# Changes to a minibinder against Brochothrix YlqD

The target was the YlqD protein from Brochothrix, or possibly one domain of it. The binding site ran along a helix, across a short loop and onto the neighboring strands.

Target sequence: MNILQRIQVKRVLTTEALEHIQESFDLKKKQLQMEIEQLKFQQKKQLHLSKQPEDKITAYFVNEIEKREEQLAIIVYEGDQLNILPLGSEIIEREVEALVPIKVGDQWSSIQTNKEIVIKDDIIIEIRTR

Starting binder, a helical minibinder of 91 residues: GLREKLERLDSLFIRYLIAVARGRSDEAERIAAEIIEIAEEIFAETGDSGIESLVESLREHASDPLEFTKLVRTLIVRSMMRLEKAEEAAQ

Predicted complex (target, then binder):
């Protein structure tokens, strides 16, 4: 019988990792900026063409734009945090799931051990048991 | 005020991230409790239903550093945006 175990993946913040993460953030920021501009254009178009009340159109597009502005601000904040963390810090990157085989007779505490994967520059350098 | 709470929250969050990075789970959980207390104060001051939802999610994920970290970032950013709007309105 198999059970799912959630495992945290931590990344060592090397100069190469920082550069790649910042490049990824720049792409996400650009996409969000494009989406905001598209929403502003669609709002202007709908206000001209739609028979719907202007306050309903404005409420919808303001809400959608604010969602993207919040997401954009979060990426900016996260990027600033990465610049102040010491190089060599382990940052939480993601969570993965593993299938763990279990059988009658296994020690439950041995199965319930928390595991972490540490990655440095695309190499797993450590698998920790916590 | 809200600005003071945000400054304290930002400082606590840096300490939280360092504790998690070093595998200091007990310390991280203690700091998470302090963060949740400040989050409750921010909700009480702002009355923002989005912040109320964040407080509930923070409590739910207090032992889940990946989700907790994401929620704290959202809390800080949302609160900063409200503070900026309030300061603009006072001009």

All structures and binding outcomes here were predicted, and none was measured. Each step made one change to the reference, the best design up to that point.

## Step 1: Ala21Arg

Binder Ala21, in helix 1, grazed target Lys10 and Glu90. The binder bearing Ala21Arg was predicted to engage the target far less tightly than the reference. No reliable bound structure emerged. Arginine may have been too bulky here, or repelled by target Lys10.

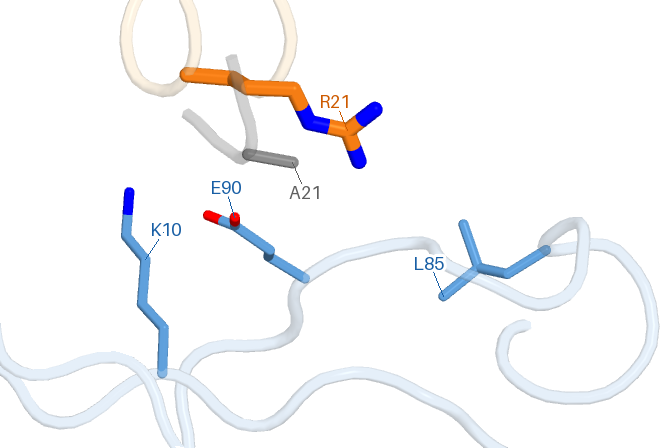
Ala21Arg with target Lys10, Leu85 and Glu90, showing the old side chain in gray, the new one in orange and target residues in blue. Throughout, dashed lines are the polar contacts of just the one model drawn; only those that persist from model to model count as bonds in the text.

## Step 2: Arg73Glu

Binder Arg73, in helix 4, lay against target Tyr77 and Glu78, formed a salt bridge with the latter and hydrogen-bonded to target Gln81. With Arg73Glu, predicted binding deteriorated sharply. The complex could not be modelled with confidence, plausibly because the change replaced an attractive charge pair with two facing acids.

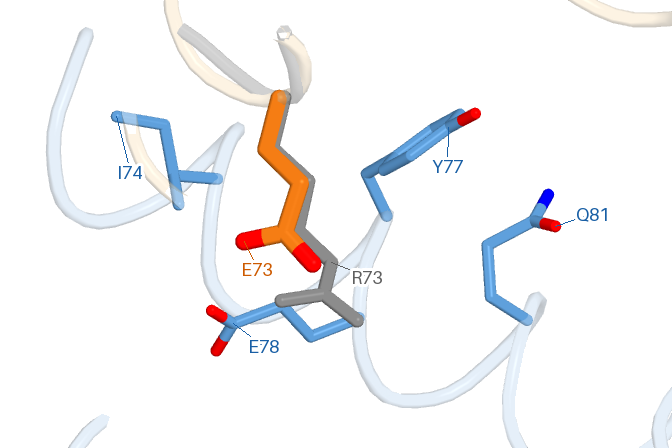
Arg73Glu with target Ile74, Tyr77, Glu78 and Gln81.

## Step 3: Leu17Val

Binder Leu17, in helix 1, only brushed target Gln81. The computed verdict on Leu17Val was a severely impaired binder. Valine did pack against target Leu85, so the contacts did not explain the drop. A short, β-branched side chain may have lacked reach or suited the helix poorly.

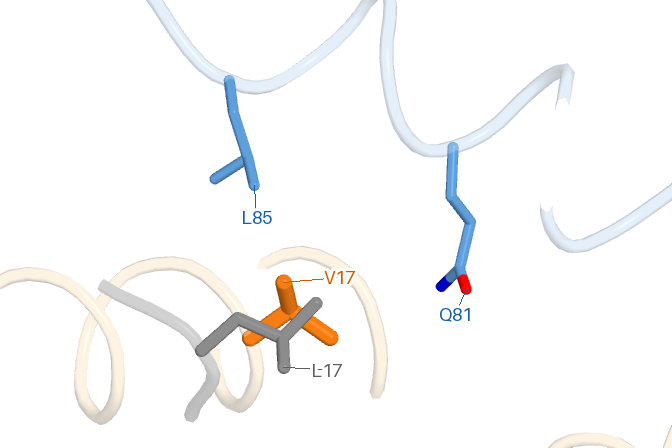
Leu17Val with target Gln81 and Leu85.

## Step 4: Ser25Asp

Binder Ser25, in helix 2, had no lasting contact with the target. The Ser25Asp variant was predicted to bind more tightly and became the reference. Aspartate formed a salt bridge with target Arg130, which apparently outweighed the loss of packing between binder Thr74 and target Ile74.

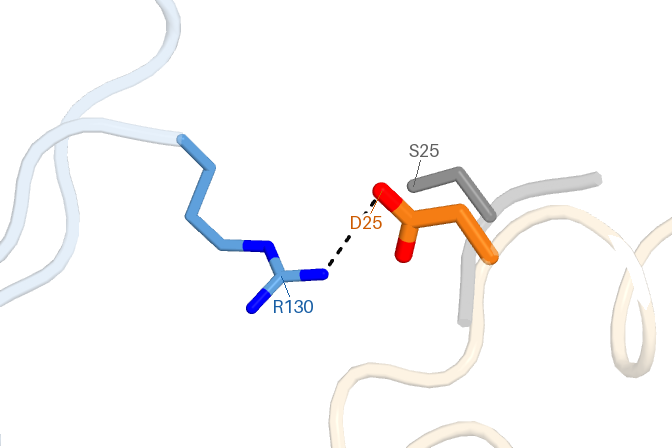
Ser25Asp with target Arg130.

## Step 5: Ile18Leu

Binder Ile18, in helix 1, made only glancing contact with target Leu85. For Ile18Leu, binding probably improved, and the change was carried forward alongside Ser25Asp. Leucine settled against target Leu85 and Pro86. It is the same size as isoleucine but branches farther from the backbone, which likely fitted this nonpolar loop better.

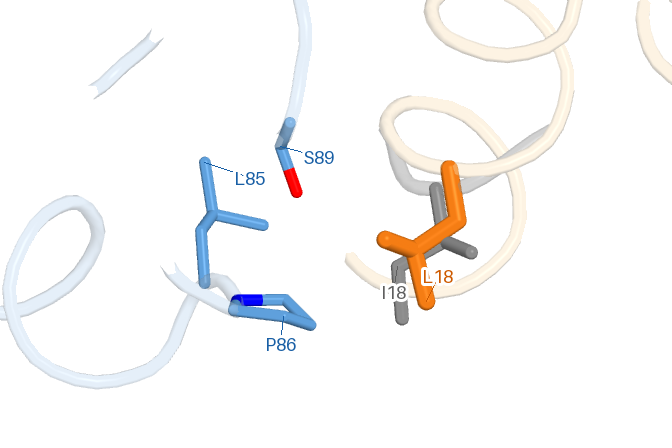
Ile18Leu with target Leu85, Pro86 and Ser89.

## Step 6: Met81His

Binder Met81, in helix 4, rested on target Glu69 and Glu70. Met81His was judged a much poorer binder in the predictions. Histidine held no stable contact, binder Val77 came off target Tyr77, and binder Lys85 lost its salt bridge to target Glu66. A rigid ring probably could not lie along the glutamates as flexible methionine had.

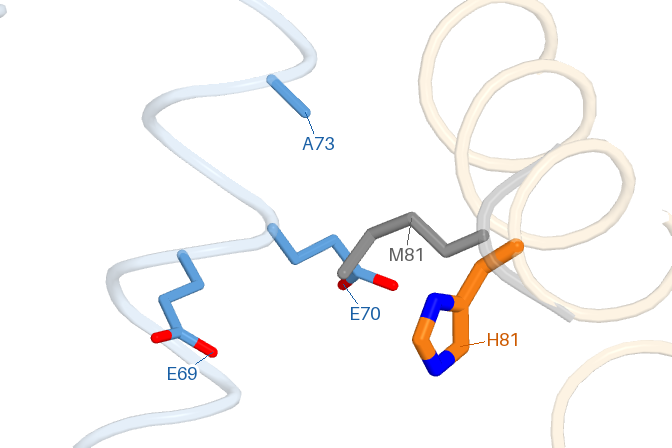
Met81His with target Glu69, Glu70 and Ala73.

## Step 7: Val20Gln

Binder Val20, in helix 1, packed against target Ile92 and made a backbone hydrogen bond to target Lys10. The binder bearing Val20Gln was expected to bind about as tightly as the reference, which was retained. Glutamine merely skimmed target Lys10, Glu90 and Ile92. Binder Ala21 left target Glu90, while binder Ile14 met target Ile84, perhaps offsetting the losses.

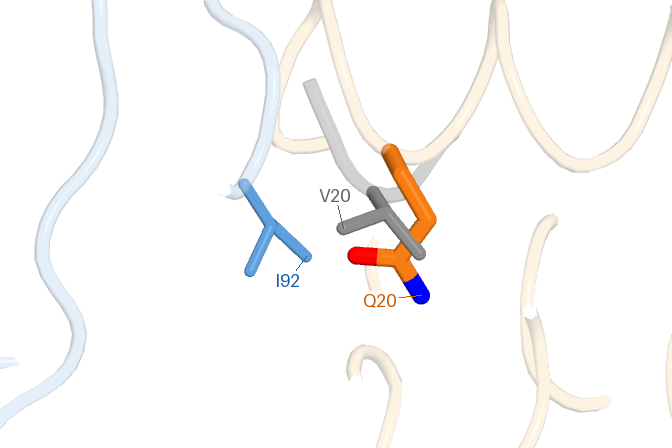
Val20Gln with target Ile92.

## Step 8: Met81Tyr

This change again replaced the binder methionine lying on target Glu69 and Glu70. With Met81Tyr, predicted binding deteriorated, though less than with histidine. Tyrosine found no lasting contact, and binder Val77 and Lys85 lost the same partners as before. Binder Leu18 also left target Leu85, although binder Ile14 gained target Ile84. Both results suggested that rings fitted this position badly.

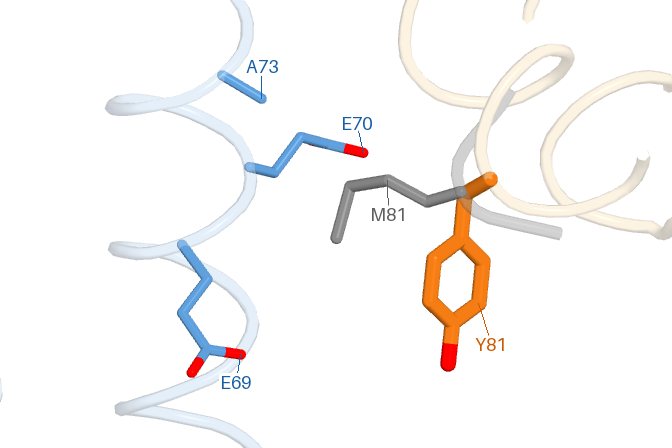
Met81Tyr with target Glu69, Glu70 and Ala73.

## Step 9: Ile76Gln

Binder Ile76, in helix 4, leaned on target Tyr77. The computed verdict on Ile76Gln was a badly impaired binder. No dependable complex was obtained. A polar amide was probably a poor substitute for hydrocarbon against the aromatic ring.

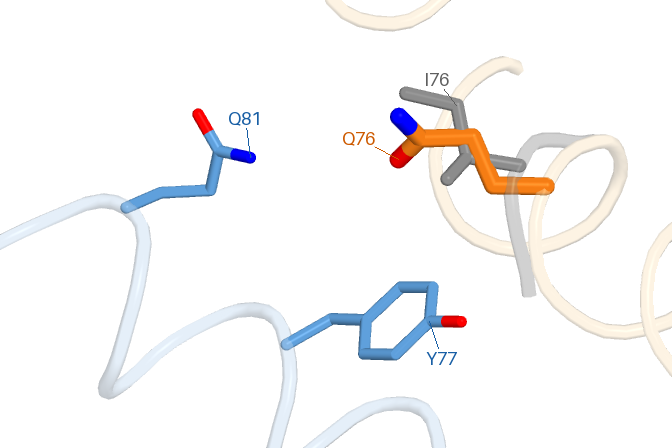
Ile76Gln with target Tyr77 and Gln81.

## Step 10: Lys85Glu

Binder Lys85, in helix 4, formed a salt bridge with target Glu66. The Lys85Glu variant was predicted to bind far less tightly. Glutamate made no steady contact, and binder Leu18, Pro65 and Val77 lost their packing against target Pro86, Ile92 and Tyr77, respectively. Repulsion from the acidic target helix may have shifted the whole binder.

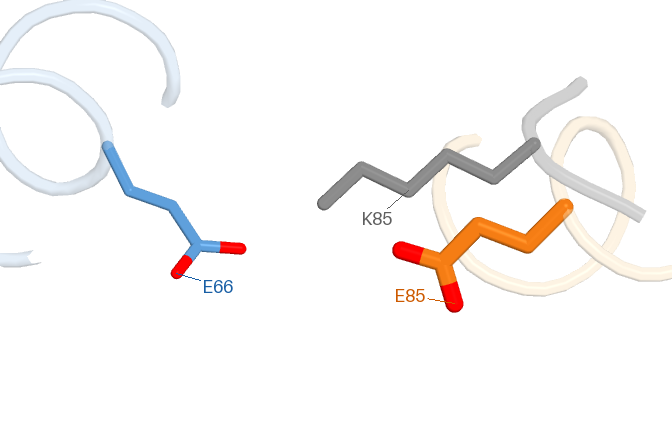
Lys85Glu with target Glu66.

## Step 11: Ile14Asn

Binder Ile14, in helix 1, sat against target Gln81. For Ile14Asn, binding probably stayed about the same, and the reference stood. Asparagine contacted target Ile84 instead, while binder Val20 lost its hydrogen bond to target Lys10 and binder Ala21 left target Glu90. The position did not appear to need a hydrophobic side chain.

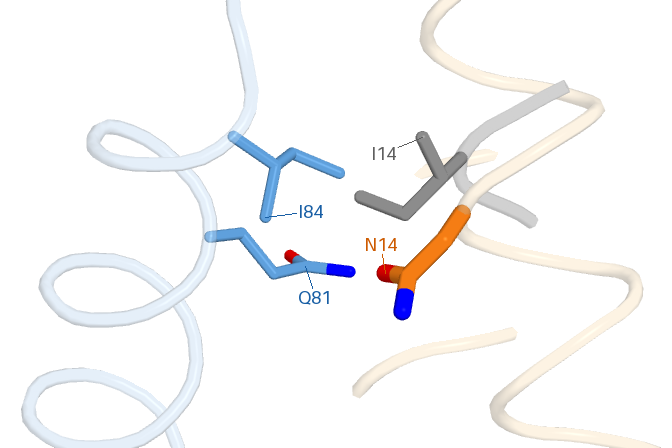
Ile14Asn with target Gln81 and Ile84.

## Step 12: Leu66Arg

Binder Leu66, in helix 4, packed across target Ile92, Arg94 and Glu95. Leu66Arg was rated a much weaker binder in the predictions. Arginine kept the first two contacts but lost target Glu95, and binder Ile14 picked up target Ile84. A positive charge beside target Arg94, in place of compact nonpolar packing, was the likely cost.

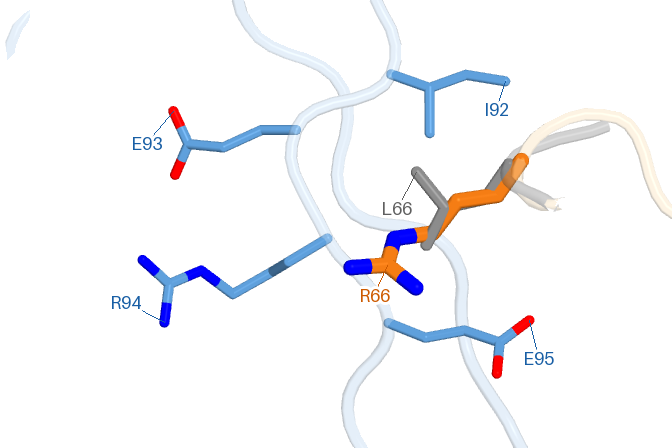
Leu66Arg with target Ile92, Glu93, Arg94 and Glu95.

## Step 13: Arg73Asn

This change put a neutral residue where binder Arg73 touched target Tyr77, Glu78 and Gln81. The binder bearing Arg73Asn was predicted to engage the target far less tightly. As with glutamate, no trustworthy binding mode appeared. Repulsion alone could not explain both results, so arginine's reach and positive charge probably mattered in their own right.

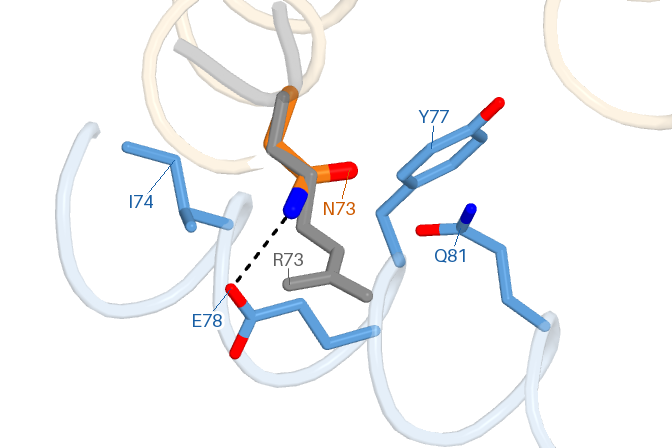
Arg73Asn with target Ile74, Tyr77, Glu78 and Gln81.

## Step 14: Arg78Tyr

Binder Arg78, in helix 4, was salt-bridged to target Glu70. With Arg78Tyr, expected binding fell steeply. The variant had no convincing placement on the target, perhaps because uncharged tyrosine could not replace the bridge.

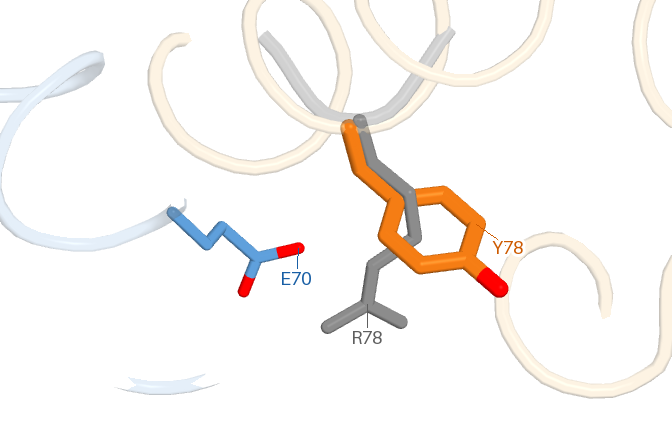
Arg78Tyr laid onto the earlier design's pose, with target Glu70.

## Step 15: Arg22Ser

Binder Arg22, in helix 1, made no persistent contact with the target. The computed verdict on Arg22Ser was a roughly equivalent binder, and the change was not kept. Serine made no steady contact either, consistent with a position outside the interface.

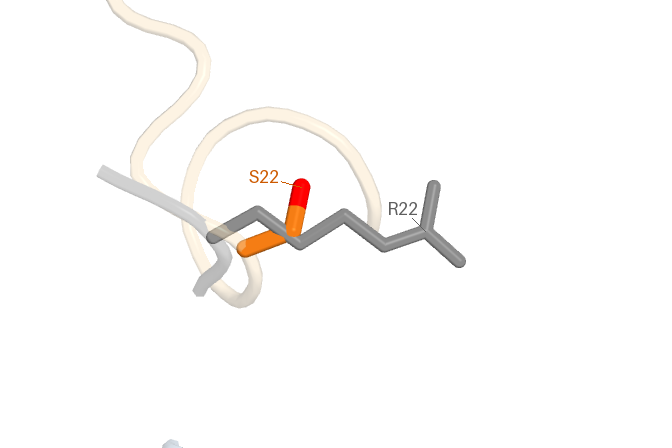
Arg22Ser, with no target residue close enough to be drawn.

## Step 16: Leu17Arg

In the reference, binder Leu17 lightly touched target Gln81 and Leu85. The Leu17Arg variant was predicted to bind more tightly and became the reference. Arginine formed a salt bridge with target Glu78 and a hydrogen bond with target Gln81. Binder Arg73 gave up its own bond to target Gln81 and gained packing against target Ile74, while binder Pro65 left target Ile92. Taken with Leu17Val, this suggested that the position rewarded a side chain long enough to reach polar partners.

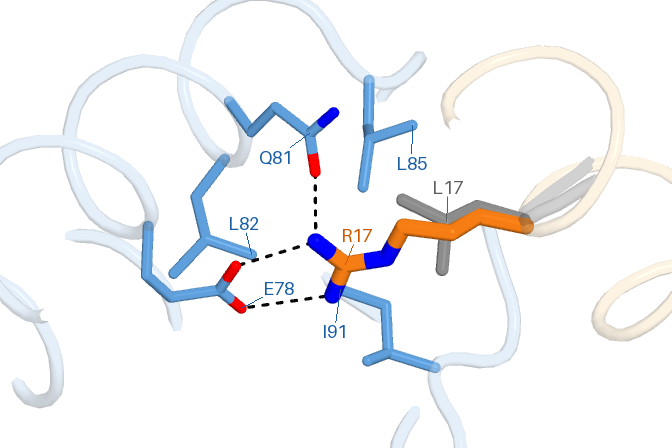
Leu17Arg with target Glu78, Gln81, Leu82, Leu85 and Ile91.

## The resulting design

The best design carried Leu17Arg + Ile18Leu + Ser25Asp. Its interface was modelled with confidence, and its predicted binding was far better than that of the starting binder.

Final sequence: GLREKLERLDSLFIRYRLAVARGRDDEAERIAAEIIEIAEEIFAETGDSGIESLVESLREHASDPLEFTKLVRTLIVRSMMRLEKAEEAAQ

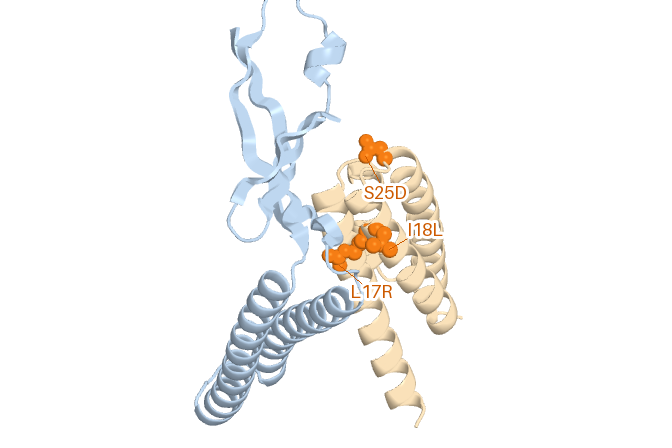
The whole final complex, with the target in pale blue, the binder in pale orange and the side chains that differ from the start as orange spheres.

## What the target wanted from a binder

The predictions favored positive side chains along the target's acidic helix: binder Arg17 and Arg73 at target Glu78, binder Arg78 at target Glu70, and binder Lys85 at target Glu66. Near the target's strands they favored an acid, binder Asp25, opposite target Arg130.

They also favored well-fitted nonpolar side chains: binder Leu18 on target Leu85 and Pro86, binder Leu66 on target Ile92 and Arg94, binder Ile76 on target Tyr77, and flexible binder Met81 along target Glu69 and Glu70. Binder Asp10, Phe13 and Val77 also contacted target Tyr77, and binder Asp64 paired with target Arg6, but none was varied. Binder positions 14, 20 and 22 each tolerated the one polar replacement tried.

The predictions argued against removing or reversing the positive charges at binder positions 73, 78 and 85. They likewise disfavored arginine at binder positions 21 and 66, valine at 17, glutamine at 76 and aromatic rings at 81.